# Fitting a minibinder to the strands and loops of a J domain-containing protein

The binder covers a patch of strands and adjoining loops on a J domain-containing protein from the Bacteroidota/Chlorobiota group. The strands present isoleucines beside a histidine and positively charged residues, while the loops offer polar, acidic and nonpolar groups.

Target sequence: MRYFSGISDINSLTLIYRRLAMLNHPDMGGNPEVMKRINIEYEELKSQLKGENKENSGYSINQEVFVNKSPARIIHIGEYIIIVQSTLTNRKAIFNKKSGICLSNPELKLSTKKHIRYAGR

Starting binder, 67 residues in three helices: SPLSEKELYDIADKFIKKLEKILKESRDKEEIEEIKRRYKEALKKLGDKELAEELEEAFENIIKKAQ

The two are predicted to dock like this:
Amino acid sequence: MRYFSGISDINSLTLIYRRLAMLNHPDMGGNPEVMKRINIEYEELKSQLKGENKENSGYSINQEVFVNKSPARIIHIGEYIIIVQSTLTNRKAIFNKKSGICLSNPELKLSTKKHIRYAGR
Amino acid sequence: SPLSEKELYDIADKFIKKLEKILKESRDKEEIEEIKRRYKEALKKLGDKELAEELEEAFENIIKKAQ
């Protein structure tokens, strides 16, 4: 691959694609042939990584997740465990993939939804 | 030489699966102590000390909950 070399997860792919599309967009004077090739490589790699995501029960590497309210990203997906790394502290934590509960601390729960504060609690 | 992070995560996943099978089926204390010993030996190959501590704590917590 010319434009997505070394990319192995769908979240990194999406970020790099957005950046490449902005830099090469025809409205910004970009070459349409280059943009066409970027789109072809993007769709091919996206399809490949979506197949791997099904094997990982809907999780993907570098996916943004939350340990209670703290932001983290997935750094490993196994058959039984998921490992995440806090984006604030760089600390790593290990979760049961099925239950979403931290193996060493049952008070820590993995969530894929961004926390939203409610005004009328 | 130290293992890559991915290799270590895969090893940990296999050890935890095997431990839970032992706890579900036999609960043989000698098997539990043996797999705990082998797990600690595997963790010594880890270049990430913080992750090794988390993996060890997770393993011990599974054993405690089964007792």
């Amino acid at each position: 691959m010319r434009y997505f070399s070394g990319i192995s997860d769908i979240n990194s792919l999406t970020l790099i694609y957005r950046r490449l599309a902005m830099l090469n967009h025809p409205d910004m004077g970009g070459n349409p042939e280059v943009m066409k090739r970027i789109n072809i490589e993007y769709e091919e790699l996206k399809s490949q990584l979506k197949g791997e995501n099904k094997e990982n029960s809907g999780y993907s590497i570098n996916q943004e997740v939350f340990v209670n309210k703290s932001p983290a990203r997935i750094i490993h997906i196994g058959e039984y465990i998921i490992i995440v790394q806090s984006t604030l502290t760089n600390r790593k934590a290990i979760f049961n993939k099925k239950s979403g509960i931290c193996l060493s601390n049952p008070e820590l729960k993995l969530s894929t939804k961004k926390h939203i504060r409610y005004a009328g609690r | 030489s130290p293992l890559s992070e991915k290799e270590l995560y895969d090893i940990a996943d296999k050890f935890i699966k095997k431990l839970e099978k032992i706890l579900k089926e036999s609960r043989d204390k000698e098997e539990i102590e043996e797999i705990k010993r082998r797990y600690k030996e595997a963790l010594k190959k880890l270049g990430d000390k913080e992750l090794a501590e988390e993996l060890e704590e997770a393993f011990e917590n599974i054993i405690k909950k089964a007792q």

Helix 1 of the binder lies against target residues I75 to I83, and helix 3 meets target R91, K92, I94, L103 and S104. Below, residues belong to the binder unless assigned to the target.

All structures and binding outcomes here are computed, and experiments might tell a different story. Each candidate is made from, and compared with, the best design so far, called the parent.

## 1. Positions 10 and 50

What follows from changing D to E at position 10 in helix 1 and E to D at position 50 in helix 3?

Result: Predicted binding is about the same, and the parent stays. Either acid at position 10 only grazes target H76. The shorter D50 loses the salt bridge to target R91, suggesting that this bridge is dispensable here.

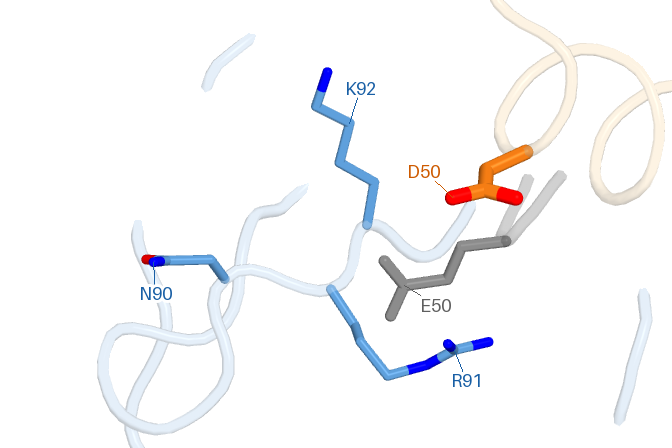
E to D at position 50 beside target N90, R91 and K92, with the old side chain gray, the new orange and target residues blue. Only one of the repeated predictions is pictured each time, with dashes for its possible hydrogen bonds; only those that persist from model to model count as bonds in the text.

## 2. Positions 17 and 51

How do two amides fare, K to Q at position 17 in helix 1 and L to N at position 51 in helix 3?

Result: The modelled interaction hardly changes, and neither mutation is kept. In the parent, K17 forms a salt bridge with target E79, and L51 brushes target K92 and I94. The candidate cannot be placed reliably, so contacts cannot explain the tie.

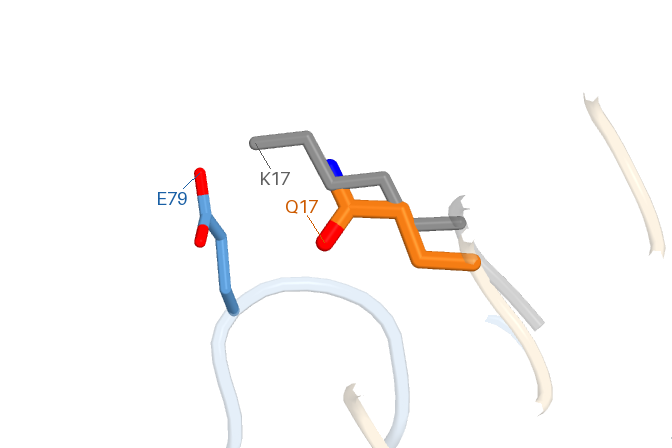
K to Q at position 17, with target E79.

## 3. Position 10

What does D to E at position 10 do alone?

Result: Predicted binding is again level, so D10 stays. Glutamate keeps the charge and lengthens a side chain that only skims target H76, but its placement is uncertain.

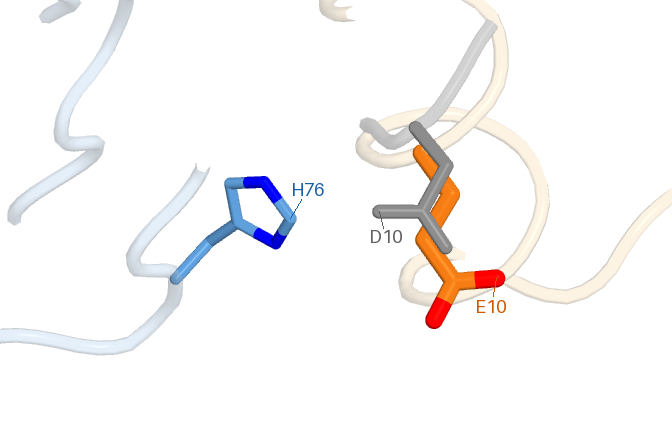
D to E at position 10, with target H76.

## 4. Position 57

What happens with E to H at position 57 in helix 3?

Result: This candidate is expected to be a stronger binder and becomes the parent. Histidine rests against target S104 as glutamate does, but without the negative charge. Elsewhere, Y9 gains a hydrogen bond to target K92 and I16 meets target I81, so the benefit may come from a shift in seating.

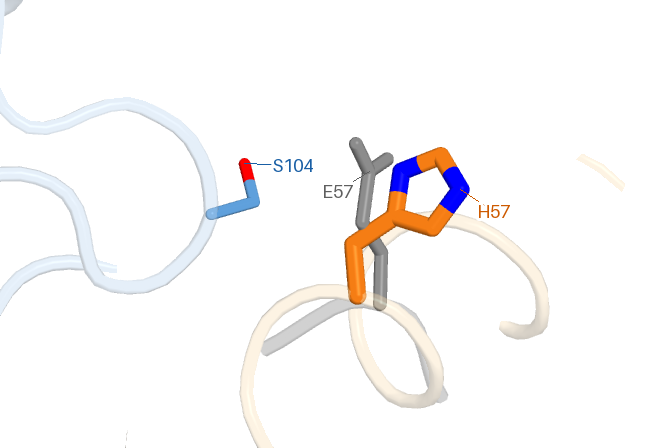
E to H at position 57, with target S104.

## 5. Positions 3 and 55

What about L to P at position 3, in the opening loop, with L to F at position 55 in helix 3?

Result: The modelled interaction gets much stronger, and both mutations carry forward. Where L55 touches target I94, F55 spans target I81, I83 and I94. Position 3 has no lasting target contact either way. Among other shifts, D10 gains a hydrogen bond to target H76, while the contacts gained in candidate 4 fade. A broad nonpolar ring plausibly suits the isoleucine patch, though its effect is not separated from the proline's.

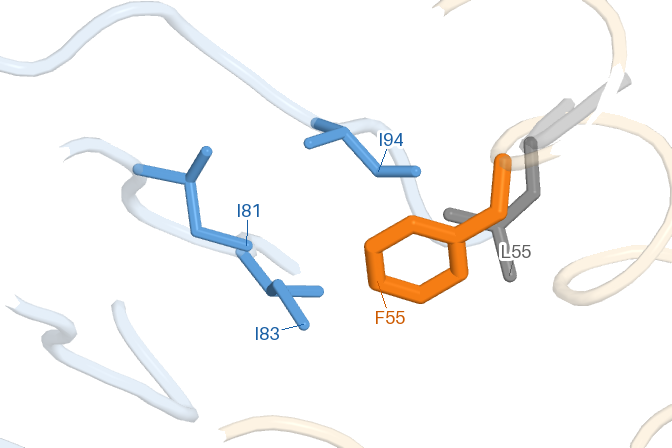
L to F at position 55, with target I81, I83 and I94.

## 6. Positions 17 and 38

How does the binder respond to K to E at position 17 and R to K at position 38 in helix 2?

Result: Predicted binding is weaker, and the parent stays. E17 gains a hydrogen bond to target Y80 but gives up lysine's salt bridge to target E79. Position 38 stays off the interface, so placing an acid near an acid is the likelier cause.

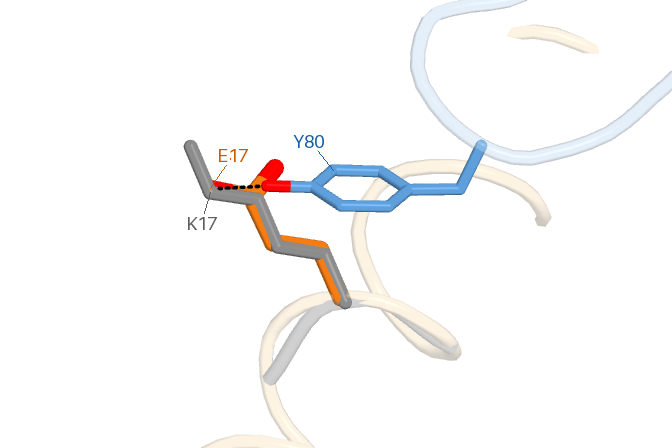
K to E at position 17, with target Y80 and the old binder laid onto the new pose.

## 7. Positions 16 and 50

What comes of I to W at position 16 in helix 1, together with E to D at position 50?

Result: The candidate is expected to be a much weaker binder and is dropped. W16 presses against target I81 and L103, which I16 only grazes, but F55 leaves target I83 and D10 loses its bond to target H76. D50 again lacks the bridge to target R91. Since candidate 1 tolerates that loss, suspicion falls on tryptophan's bulk.

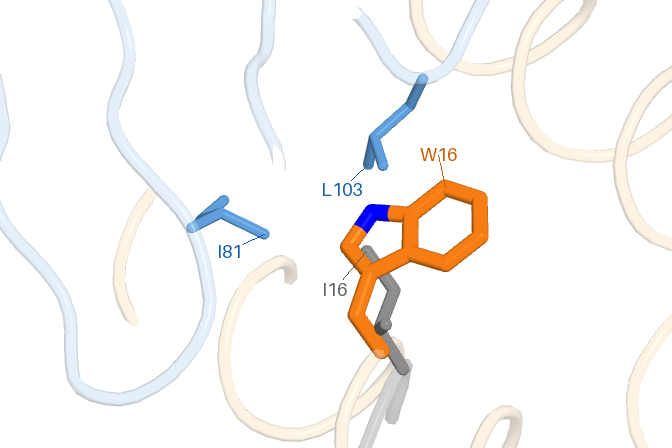
I to W at position 16, with target I81 and L103.

## 8. Position 55

What does an added hydroxyl do, F to Y at position 55?

Result: Predicted binding is far weaker, so F55 stays. Tyrosine still meets target I83 and I94 but loses target I81. Its polar tip is probably costly to bury among side chains that offer no hydrogen bond.

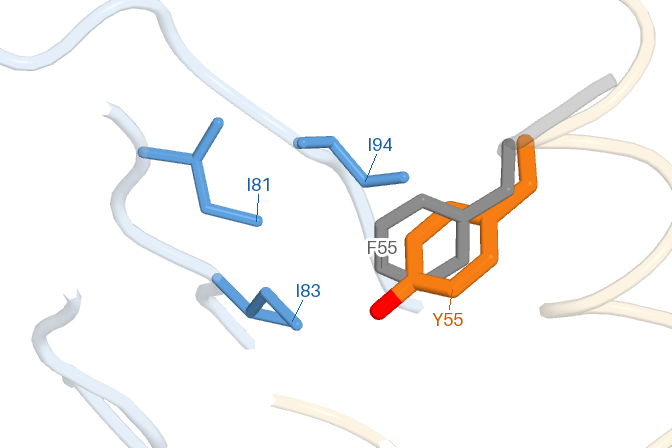
F to Y at position 55, with target I81, I83 and I94.

## 9. Position 9

How does Y to W at position 9 in helix 1 fare?

Result: The modelled interaction gets much weaker, and Y9 is retained. Both rings lie against target H76 and I83, but neighbouring D10 loses its hydrogen bond to target H76. The larger ring may disturb the local fit.

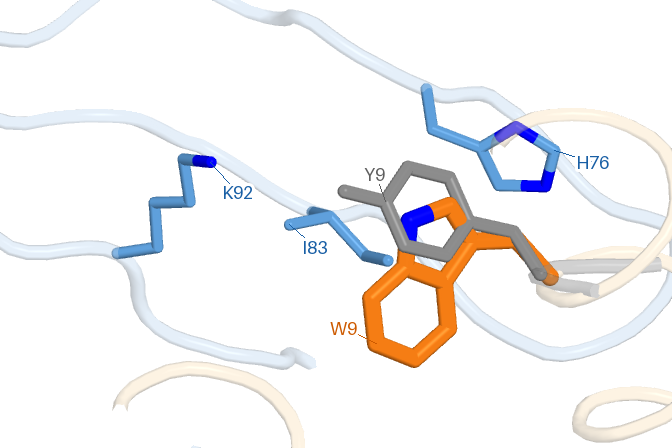
Y to W at position 9, with target H76, I83 and K92.

## 10. Positions 54 and 57

What if helix 3 takes E to L at position 54 and H to E at position 57?

Result: A much weaker binder is expected, and both mutations are discarded. Position 54 trades its hydrogen bond to target S104 for contact with target K92 and I94, while E57 sits against target S104. Meanwhile L51 loses target I94 and F55 loses target I81. Leucine may crowd its neighbours, although undoing candidate 4 could also contribute.

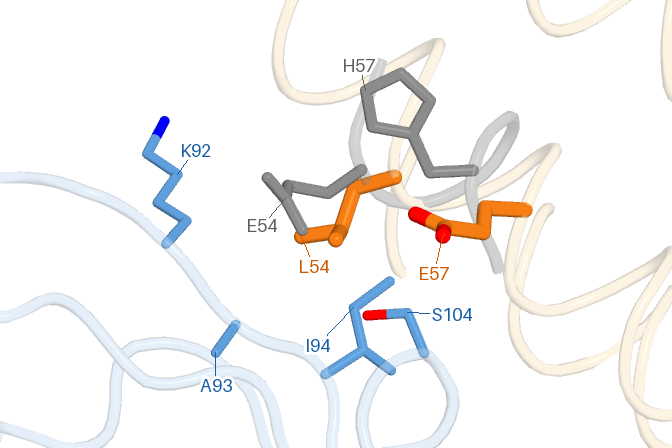
E to L at position 54 and H to E at position 57, with target K92, A93, I94 and S104.

## 11. Position 5

What is the effect of E to Y at position 5, early in helix 1?

Result: Predicted binding is much weaker, so E5 remains. The glutamate only brushes target K92, and tyrosine finds no stable partner. E54 gains contact with target A93 and I94, while D10 loses its bond to target H76 and F55 leaves target I83. Lost charge attraction may shift the binder, but the local contacts explain little.

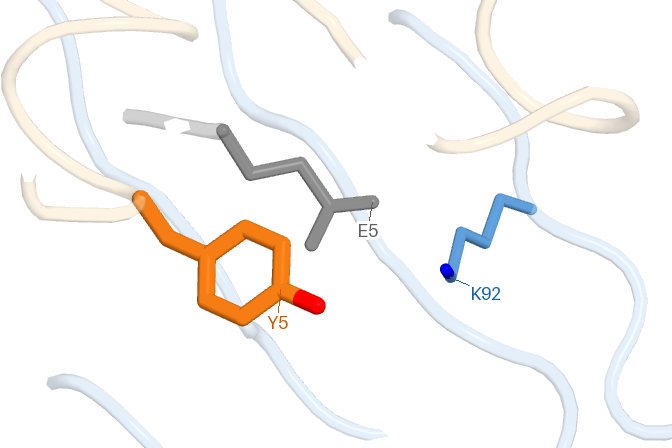
E to Y at position 5, with target K92.

## 12. Position 16

Where does I to A at position 16 lead?

Result: The modelled interaction gets far weaker, and the parent stands. Alanine removes most of a side chain that lightly touches target I81 and L103. It may leave a gap, but this complex is too uncertain to confirm that.

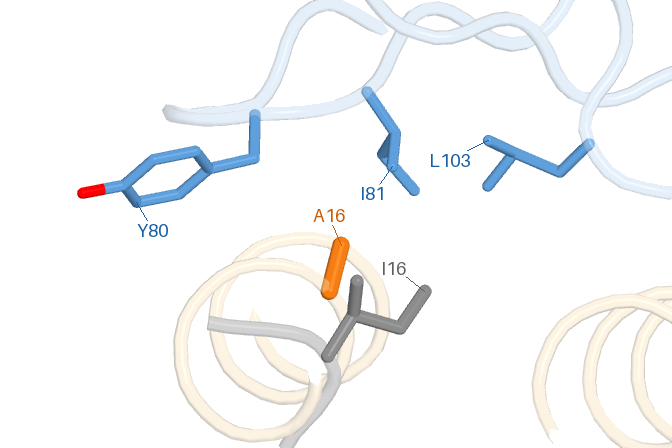
I to A at position 16, laid onto the parent's pose, with target Y80, I81 and L103.

## 13. Position 9

What does Y to H at position 9 bring?

Result: This is expected to be a weaker binder, and Y9 stays. Histidine keeps the contacts with target H76 and I83, so no lost partner explains the outcome. Taken with candidate 9, it suggests that tyrosine's size and shape suit this spot.

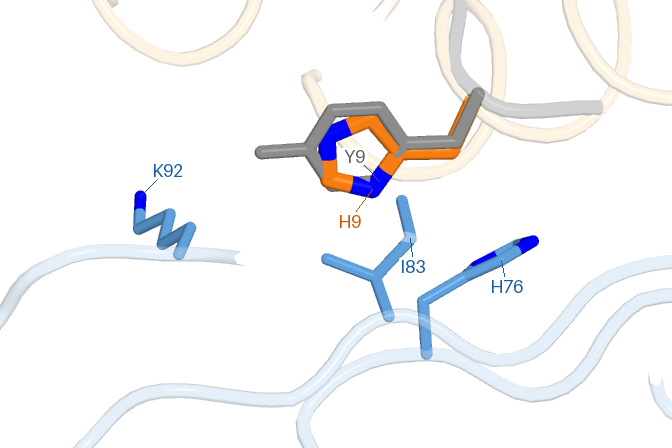
Y to H at position 9, with target H76, I83 and K92.

## 14. Position 16

What happens with I to L at position 16?

Result: Predicted binding is much stronger, making this the new parent. Instead of skimming target I81 and L103, the side chain settles against target Y80, and I62 in helix 3 joins it there. Leucine matches isoleucine in size but branches farther from the backbone. That shape may fit the target's ring in a way that alanine, isoleucine and tryptophan cannot.

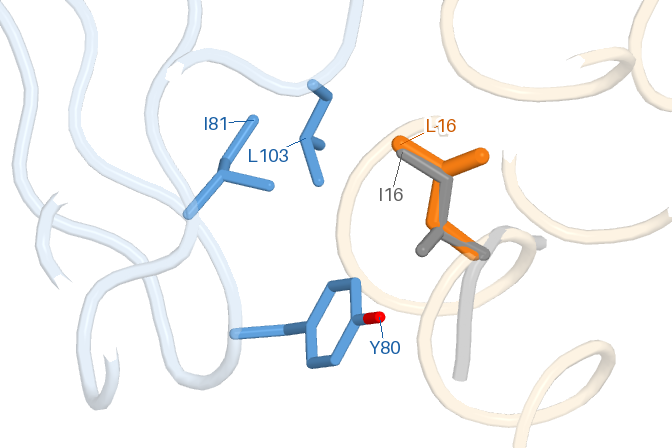
I to L at position 16, with target Y80, I81 and L103.

## 15. Positions 20 and 62

How do E to F at position 20 in helix 1 and I to A at position 62 play out?

Result: The modelled interaction becomes much weaker, and neither is kept. F20 still touches target Y80 but cannot make glutamate's hydrogen bond, while A62 no longer reaches the ring. Either loss could be responsible.

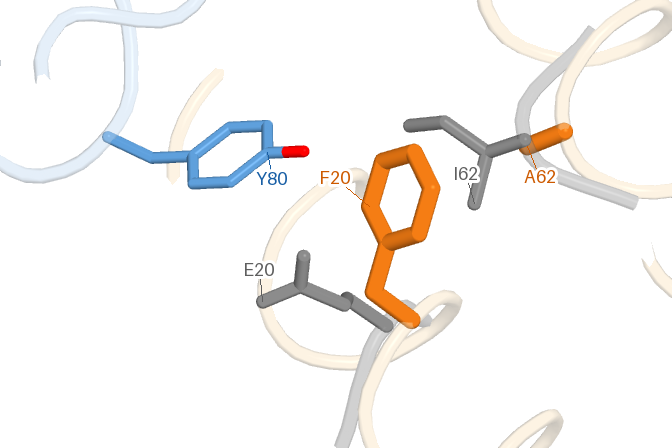
E to F at position 20 and I to A at position 62, with target Y80.

## 16. Positions 17 and 54

What about K to Y at position 17 with E to M at position 54?

Result: The candidate is expected to be a far weaker binder and is set aside. Y17 stays against target Y80 without the salt bridge to target E79. M54 exchanges the hydrogen bond to target S104 for contact with target K92, A93 and I94. L51 and F55 lose the same contacts as in candidate 10, and loop residue D48 loses its salt bridge to target K92. The repetition hints that nonpolar residues at position 54 displace their neighbours, though neither candidate isolates this.

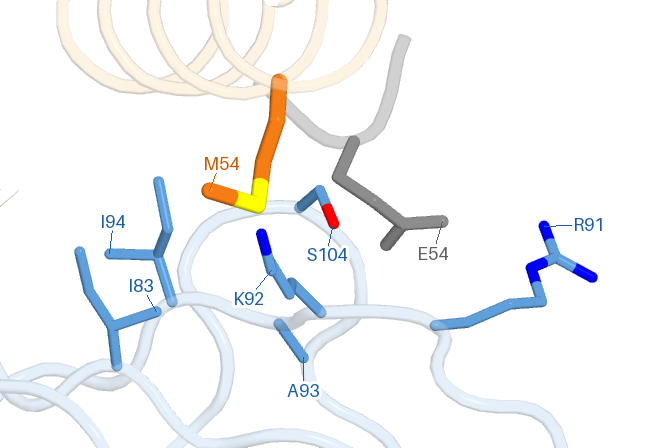
E to M at position 54, with target I83, R91, K92, A93, I94 and S104.

## 17. Position 45

What does a charge reversal in helix 2 do, K to E at position 45?

Result: Predicted binding is essentially unchanged, and the parent stays. Neither side chain holds a contact with the target, which probably explains the tolerance.

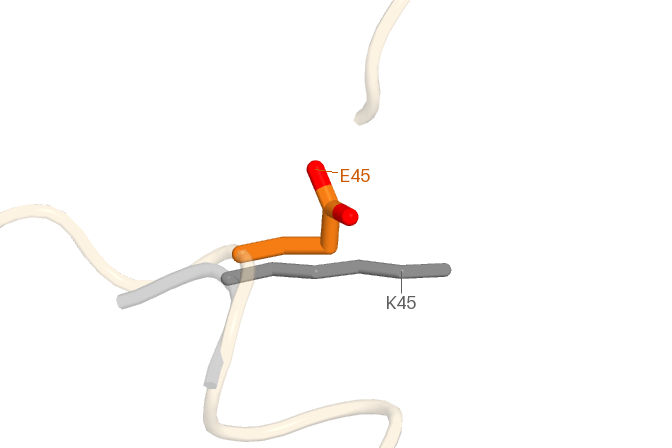
K to E at position 45, with no target residue close enough to draw.

## What this target wants from a binder

Candidate 14 is the best overall, with much stronger predicted binding than the starting design and a confidently modelled interface. It carries L to P at position 3, I to L at position 16, L to F at position 55 and E to H at position 57.

Final sequence: SPPSEKELYDIADKFLKKLEKILKESRDKEEIEEIKRRYKEALKKLGDKELAEEFEHAFENIIKKAQ

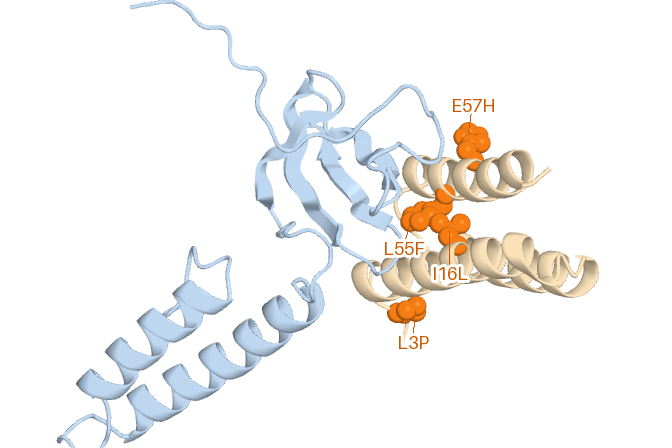
The final complex, with the target pale blue, the binder pale orange and side chains that differ from the start as orange spheres.

On the strands, the predictions favor particular rings: phenylalanine at position 55 across target I81, I83 and I94, and tyrosine at position 9 against target H76 and I83.

Around target Y80, they favor nonpolar L16 and I62 with hydrogen-bonding E20, plus a positive K17 for target E79. D13 hydrogen-bonds to the backbone of target E79 through I81, and N61 to that of target L103 and S104, although neither is varied. Near target S104, the favored design has E54 and H57, and it keeps E5 near target K92.

The predictions disfavor tyrosine at position 5 or 55, tryptophan or histidine at 9, and alanine at 16. Paired mutations argue, less certainly, against tryptophan at 16, an acid at 17 and nonpolar residues at 54. Overall, they favor side chains that fit their own site while preserving their neighbours' contacts.